An isoleucine on one of the target's helices sits in the middle of this binding site, with nanobody side chains gathered around it. The target is a nuclear transport factor 2 family protein from Oscillatoriales, possibly a single domain of it. All structures and binding effects described here are computed, not measured.

Target sequence: MTEEENLKIVQTIVQNYEEGKALTPSEEYLAKDIEWIVSGSIDDPLTGRYVGIEQVEQLFAIFNHIVDGGRHETKEYIVQGDKVVVCGEERIQFKNNGRNVQSSFVYVITLREGKIVQWRVIYGYP

Starting nanobody (VHH): QVQLVESGGGLAQAGGSLRLSCAASGRTSSIKLWAWFRQPPGKEREFVAAGFLSGGDTYYADSVKGRFTISRDNAKNTVYLQMNSLKPEDTAVYYCAAIANKDGGINDAVLYWGQGTQVTVSS

Numbering runs sequentially along each chain, not by an antibody scheme. That isoleucine is the target's I62, flanked by a strand bearing R49 and Y50 and by loops bearing P45 and N96. Every edit is in the nanobody, and each step is compared with the reference, the best design so far.

What comes of Y to F at position 59, where the CDR2 tyrosine rests against the target's I66, F94 and N96?

Prediction: Affinity is higher, and F59 enters the reference. The ring keeps the same neighbours, so this largely nonpolar patch probably has little use for the hydroxyl.

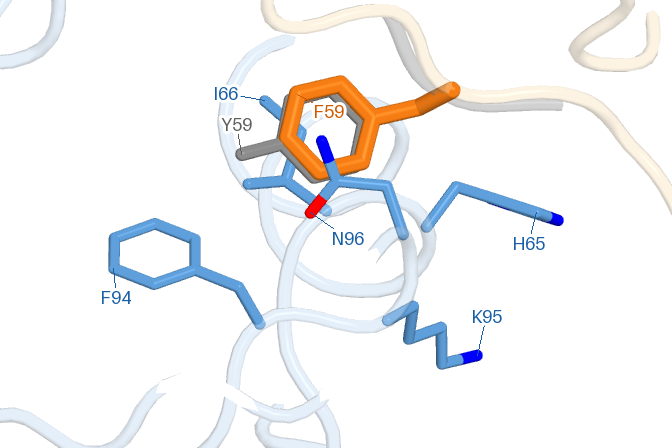
Y to F at position 59 beside the target's I66, F94 and N96, with the old side chain gray, the new one orange and target residues blue. Throughout, dashed lines are the polar contacts of just the one model drawn; the text goes by what most predictions agree on, which may be fewer bonds.

How about F to M at position 59, replacing the ring that meets the target's I66, F94 and N96?

Prediction: The variant underperforms badly in silico, and no reliable binding pose emerges. Methionine is hydrophobic too, but its flexible chain may be a poor substitute for a flat ring.

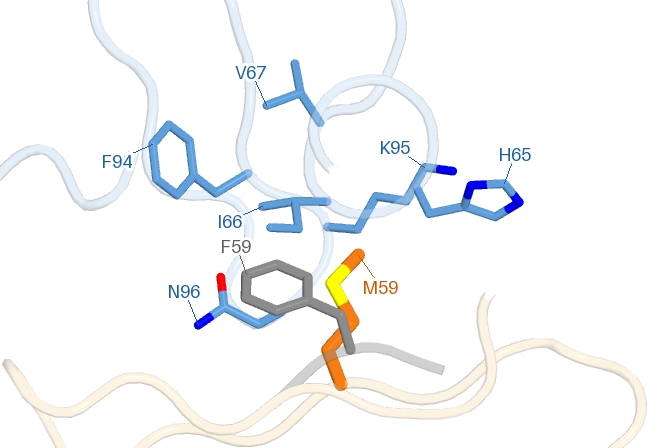
F to M at position 59, near the target's I66, F94 and N96.

What if F to I at position 52 accompanies F to Y at position 59? In CDR2, F52 touches the target's P45, I66 and F94, while F59 touches its I66, F94 and N96.

Prediction: Affinity is about the same, and the reference stands. I52 reaches only the target's P45. Y59 leaves the target's F94 and hydrogen-bonds to its N96, while the nanobody's T58 loses its backbone bond to that asparagine. The gains and losses may offset each other.

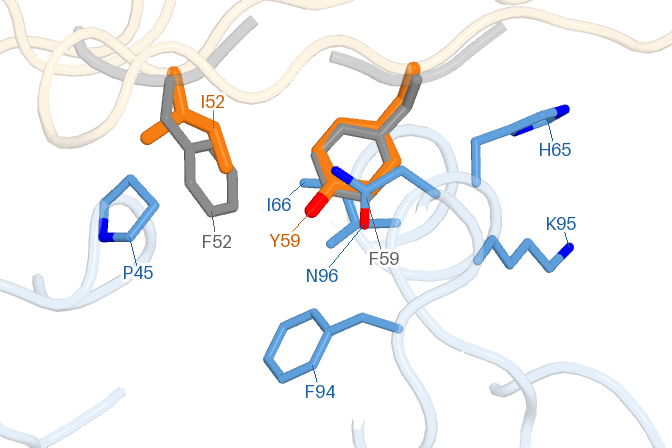
F to I at position 52 and F to Y at position 59, with the target's P45, I66, F94 and N96.

In CDR3, N107 pairs backbone to backbone with the target's R49, and L111 touches the target's Q58 and I62 while its backbone bonds to Q55. What follows from N to Y at position 107 with L to F at position 111?

Prediction: The pair is predicted to stabilize the complex, and both edits carry forward. The backbone bonds persist, and F111 also reaches the target's Y50 and L59. A larger ring plausibly fills the space between helix and strand better, though neither edit is tested alone.

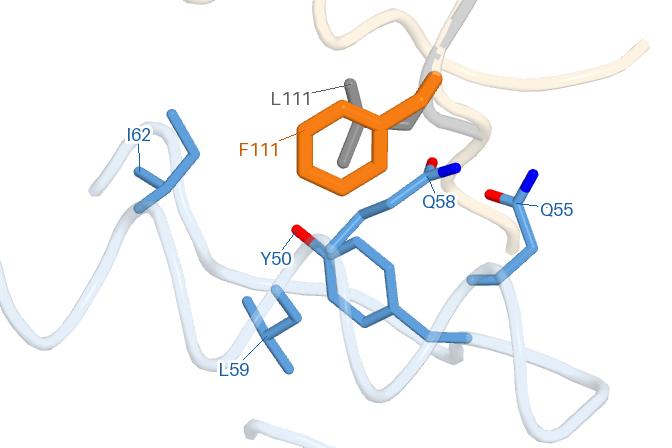
L to F at position 111 among the target's Y50, Q55, Q58, L59 and I62.

What about L to V at position 33 with F to M at position 59? L33, in CDR1, lies against the target's P45 and I62, and F59 against its I66, F94 and N96.

Prediction: Computed affinity is far lower, with no dependable pose. M59 already carries a heavy penalty by itself, so this says little about the shorter valine.

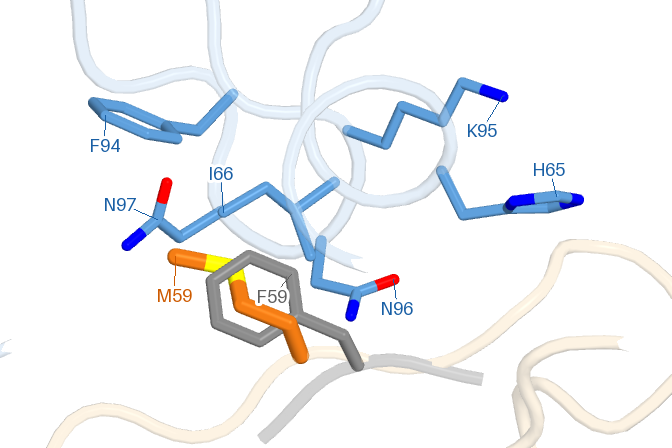
F to M at position 59, shown with the target's I66, F94 and N96.

D57 in CDR2 hydrogen-bonds to the target's N96 and forms a salt bridge with its R99. A109 in CDR3 touches the target's Y50 and pairs with its R49 backbone. How does D to Y at position 57 fare with A to E at position 109?

Prediction: This design falls far short of the reference in silico. Y57 only grazes the target's N96 and N97, while E109 keeps alanine's contacts and adds the target's G48. The lost salt bridge is a plausible cause, but so is a charge crowded against the strand.

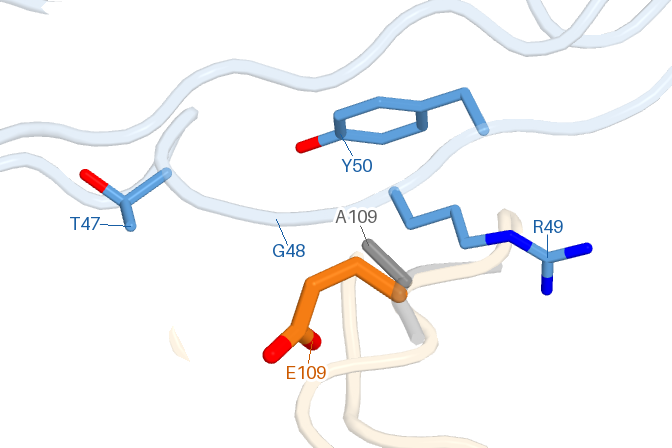
A to E at position 109 beside the target's G48, R49 and Y50.

What does K to N at position 32 do? This CDR1 lysine leans on the target's P45 and hydrogen-bonds to the backbone of both P45 and T47.

Prediction: It is expected to destabilize the complex severely. N32 still touches the proline but makes neither bond, probably lacking the reach of lysine's charged tip.

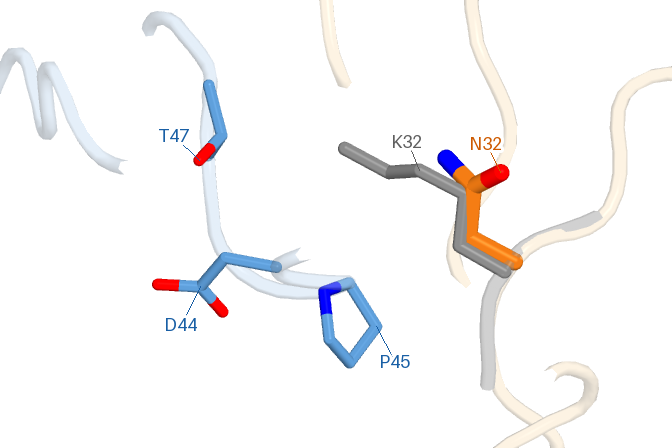
K to N at position 32 near the target's D44, P45 and T47.

And F to E at position 59, where the ring lies on the target's I66, F94 and N96?

Prediction: Modelled affinity is much lower, and the pose becomes uncertain. Trading a ring for a carboxylate likely costs both packing and the energy of stripping water from a charge.

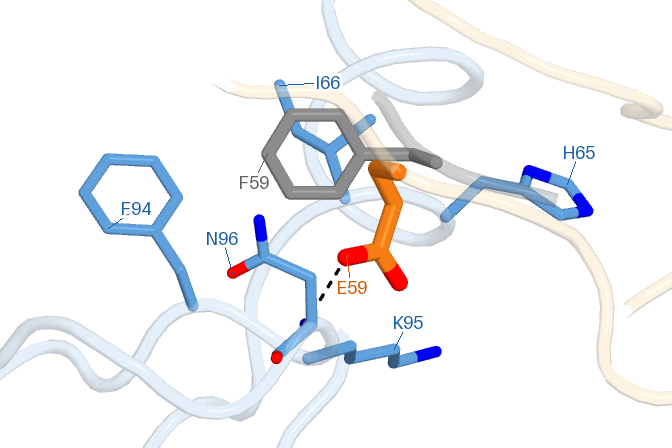
F to E at position 59, facing the target's I66, F94 and N96.

What happens with K to L at position 32 plus A to I at position 109? K32 bonds to the backbone of the target's P45 and T47, and A109 lies along its R49 and Y50.

Prediction: The combination underperforms by a wide margin in silico, without a trustworthy pose. Leucine's side chain cannot donate hydrogen bonds, and isoleucine may crowd the strand; either could be responsible.

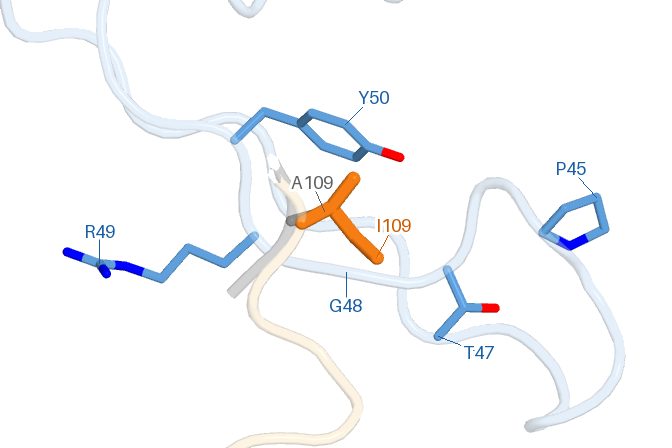
A to I at position 109, laid onto the earlier design's pose beside the target's G48, R49 and Y50.

Where does V to Y at position 110 lead, given that this CDR3 valine only brushes the target's Q55?

Prediction: Affinity is essentially unchanged, so the reference keeps V110. Tyrosine settles against the glutamine, but that contact apparently adds little here.

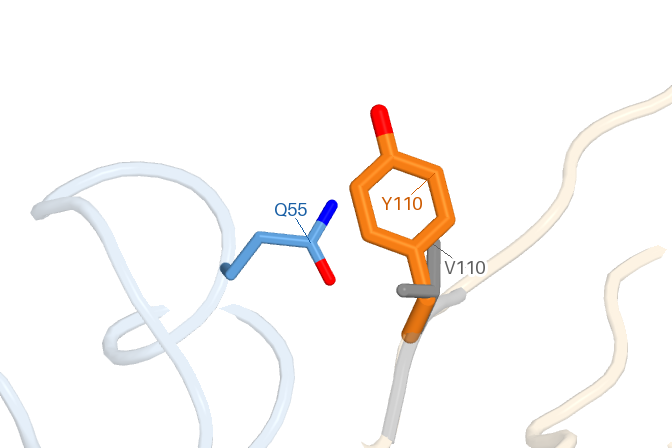
V to Y at position 110 next to the target's Q55.

F111 nestles among the target's Y50, Q58, L59 and I62, with a backbone bond to Q55. What is the effect of F to T at position 111?

Prediction: Affinity is lower. The pose shifts, and T111 makes only glancing contact with the target's Q55 and Q58. Threonine seems too small to fill the ring's place.

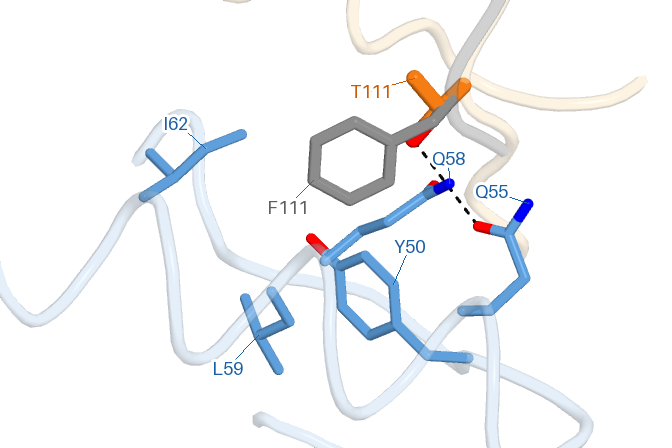
F to T at position 111, with the target's Y50, Q55, Q58, L59 and I62.

How does F to S at position 111 compare, at the same site among the target's Y50, Q58, L59 and I62?

Prediction: The edit is predicted to destabilize the complex greatly, leaving no credible pose. Serine offers even less nonpolar surface than threonine, which may explain the steeper drop.

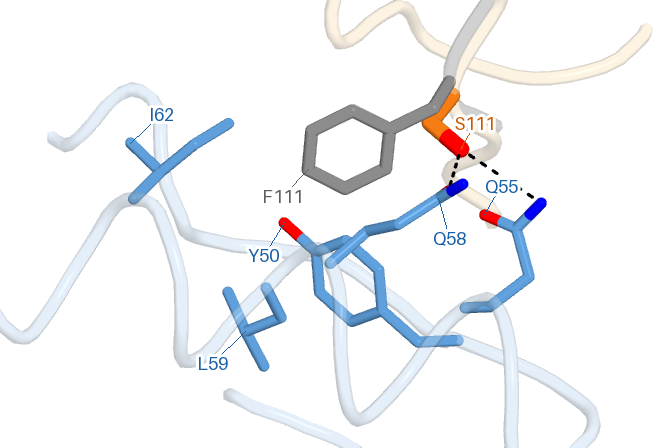
F to S at position 111, surrounded by the target's Y50, Q58, L59 and I62.

What of K to Y at position 32, where lysine bonds to the backbone of the target's P45 and T47?

Prediction: Computed affinity is far lower. Y32 touches the target's P45 and bonds to its T47 backbone, but the bond to P45 is gone. The nanobody's L33 also loses that proline, and F111 loses the target's L59 and its bond to Q55. A rigid, neutral ring apparently cannot reproduce lysine's fit.

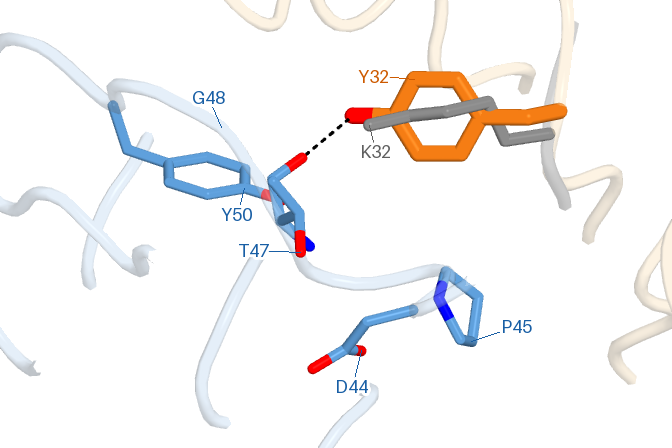
K to Y at position 32 alongside the target's P45 and T47.

What results from I to L at position 99, a CDR3 residue in faint contact with the target's P45, L46 and Y50?

Prediction: The variant outperforms the reference in silico and replaces it. L99 rests firmly on the target's Y50, although the nanobody's L33 slips away from the target's P45. Branching farther from the backbone may let leucine meet the ring more closely.

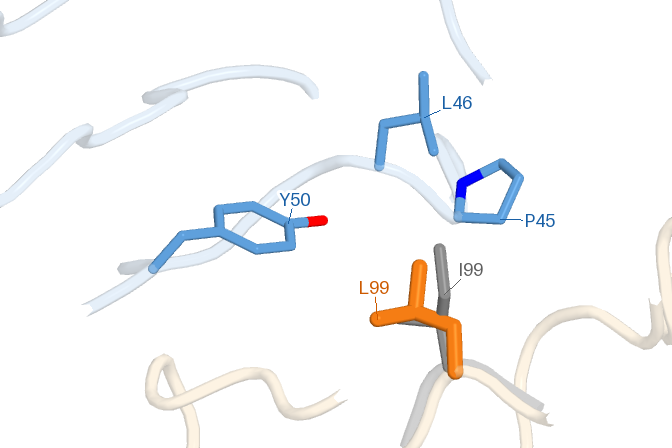
I to L at position 99 near the target's P45, L46 and Y50.

L33 now touches the target's I62, and F59 its I66, F94 and N96. What do L to N at position 33 and F to L at position 59 do together?

Prediction: Affinity is far lower, and the pose is unresolved. One edit puts an amide against a hydrophobic residue and the other removes a ring; their effects cannot be separated.

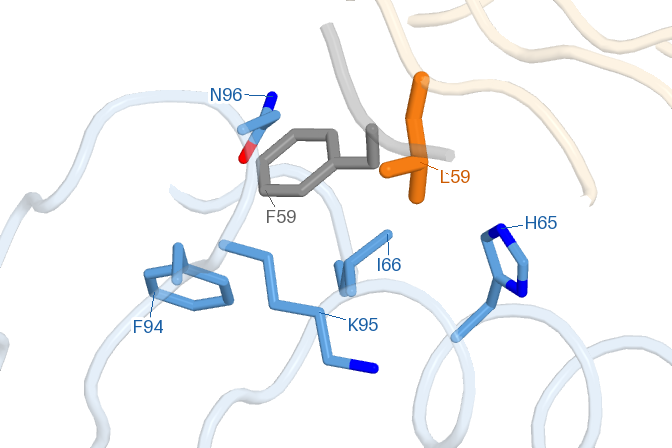
F to L at position 59 by the target's I66, F94 and N96.

What about F to E at position 111, where the ring contacts the target's Y50, Q58, L59 and I62?

Prediction: It underperforms heavily in silico, with no convincing pose. A charge probably suits this largely hydrophobic hollow poorly.

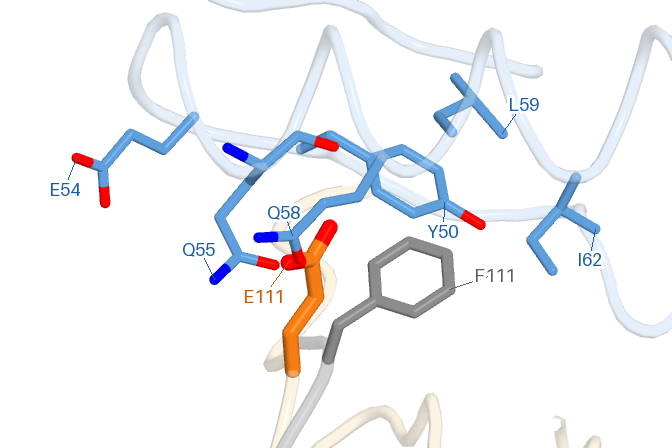
F to E at position 111, laid onto the earlier design's pose near the target's Y50, E54, L59 and I62.

How does W to V at position 34 combine with V to Y at position 110? W34, in CDR1, has no lasting target contact, and V110 skims the target's Q55.

Prediction: Affinity is higher, and both edits join the reference. Y110 and F111 now lie against the target's Q55, and D57 regains its salt bridge with the target's R99. V34 still makes no stable target contact. Since Y110 alone is neutral on an earlier reference, V34 may help indirectly, but it is never tested separately.

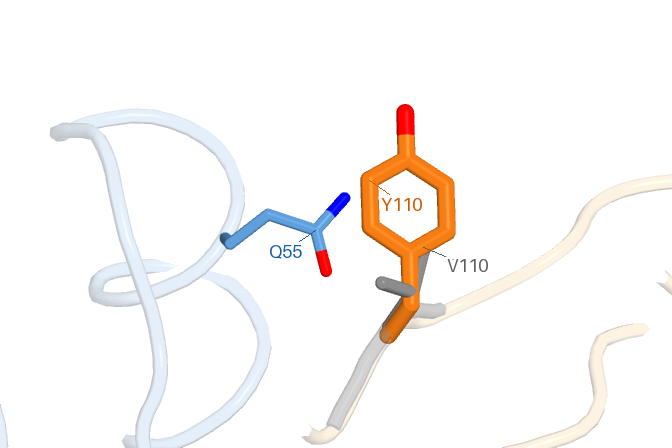
V to Y at position 110 beside the target's Q55.

That design is the best overall, with a confidently modelled interface and much higher predicted affinity than the start. It carries V34, F59, L99, Y107, Y110 and F111.

Final nanobody: QVQLVESGGGLAQAGGSLRLSCAASGRTSSIKLVAWFRQPPGKEREFVAAGFLSGGDTFYADSVKGRFTISRDNAKNTVYLQMNSLKPEDTAVYYCAALANKDGGIYDAYFYWGQGTQVTVSS

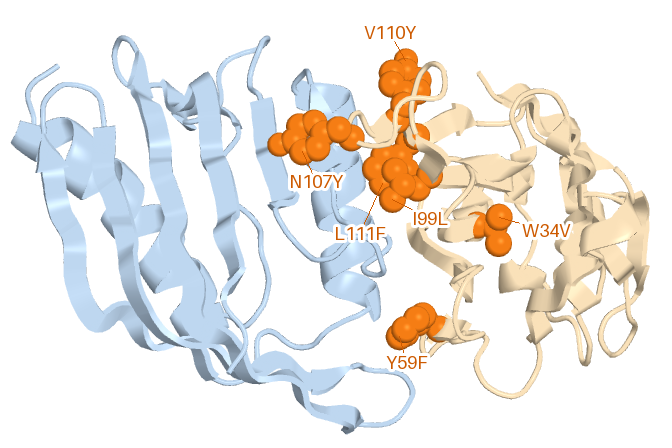
The whole final complex, with the target pale blue, the nanobody pale orange and side chains that differ from the start as orange spheres.

For this target, the predictions favor phenylalanine at nanobody position 59, against the target's I66 and F94, and at position 111, between its Y50 and the I62 helix. They favor lysine at position 32 for bonding to the target's P45 loop, and leucine at position 99 against its Y50.

The best model also keeps L33, F37 and F47 around the target's I62, acidic D57 and D108 opposite its R99 and R49 respectively, and Y107 and A109 paired with its R49 backbone, though their individual contributions are not isolated. The predictions argue against methionine or glutamate at position 59, small polar or acidic residues at position 111, and giving up the lysine at position 32.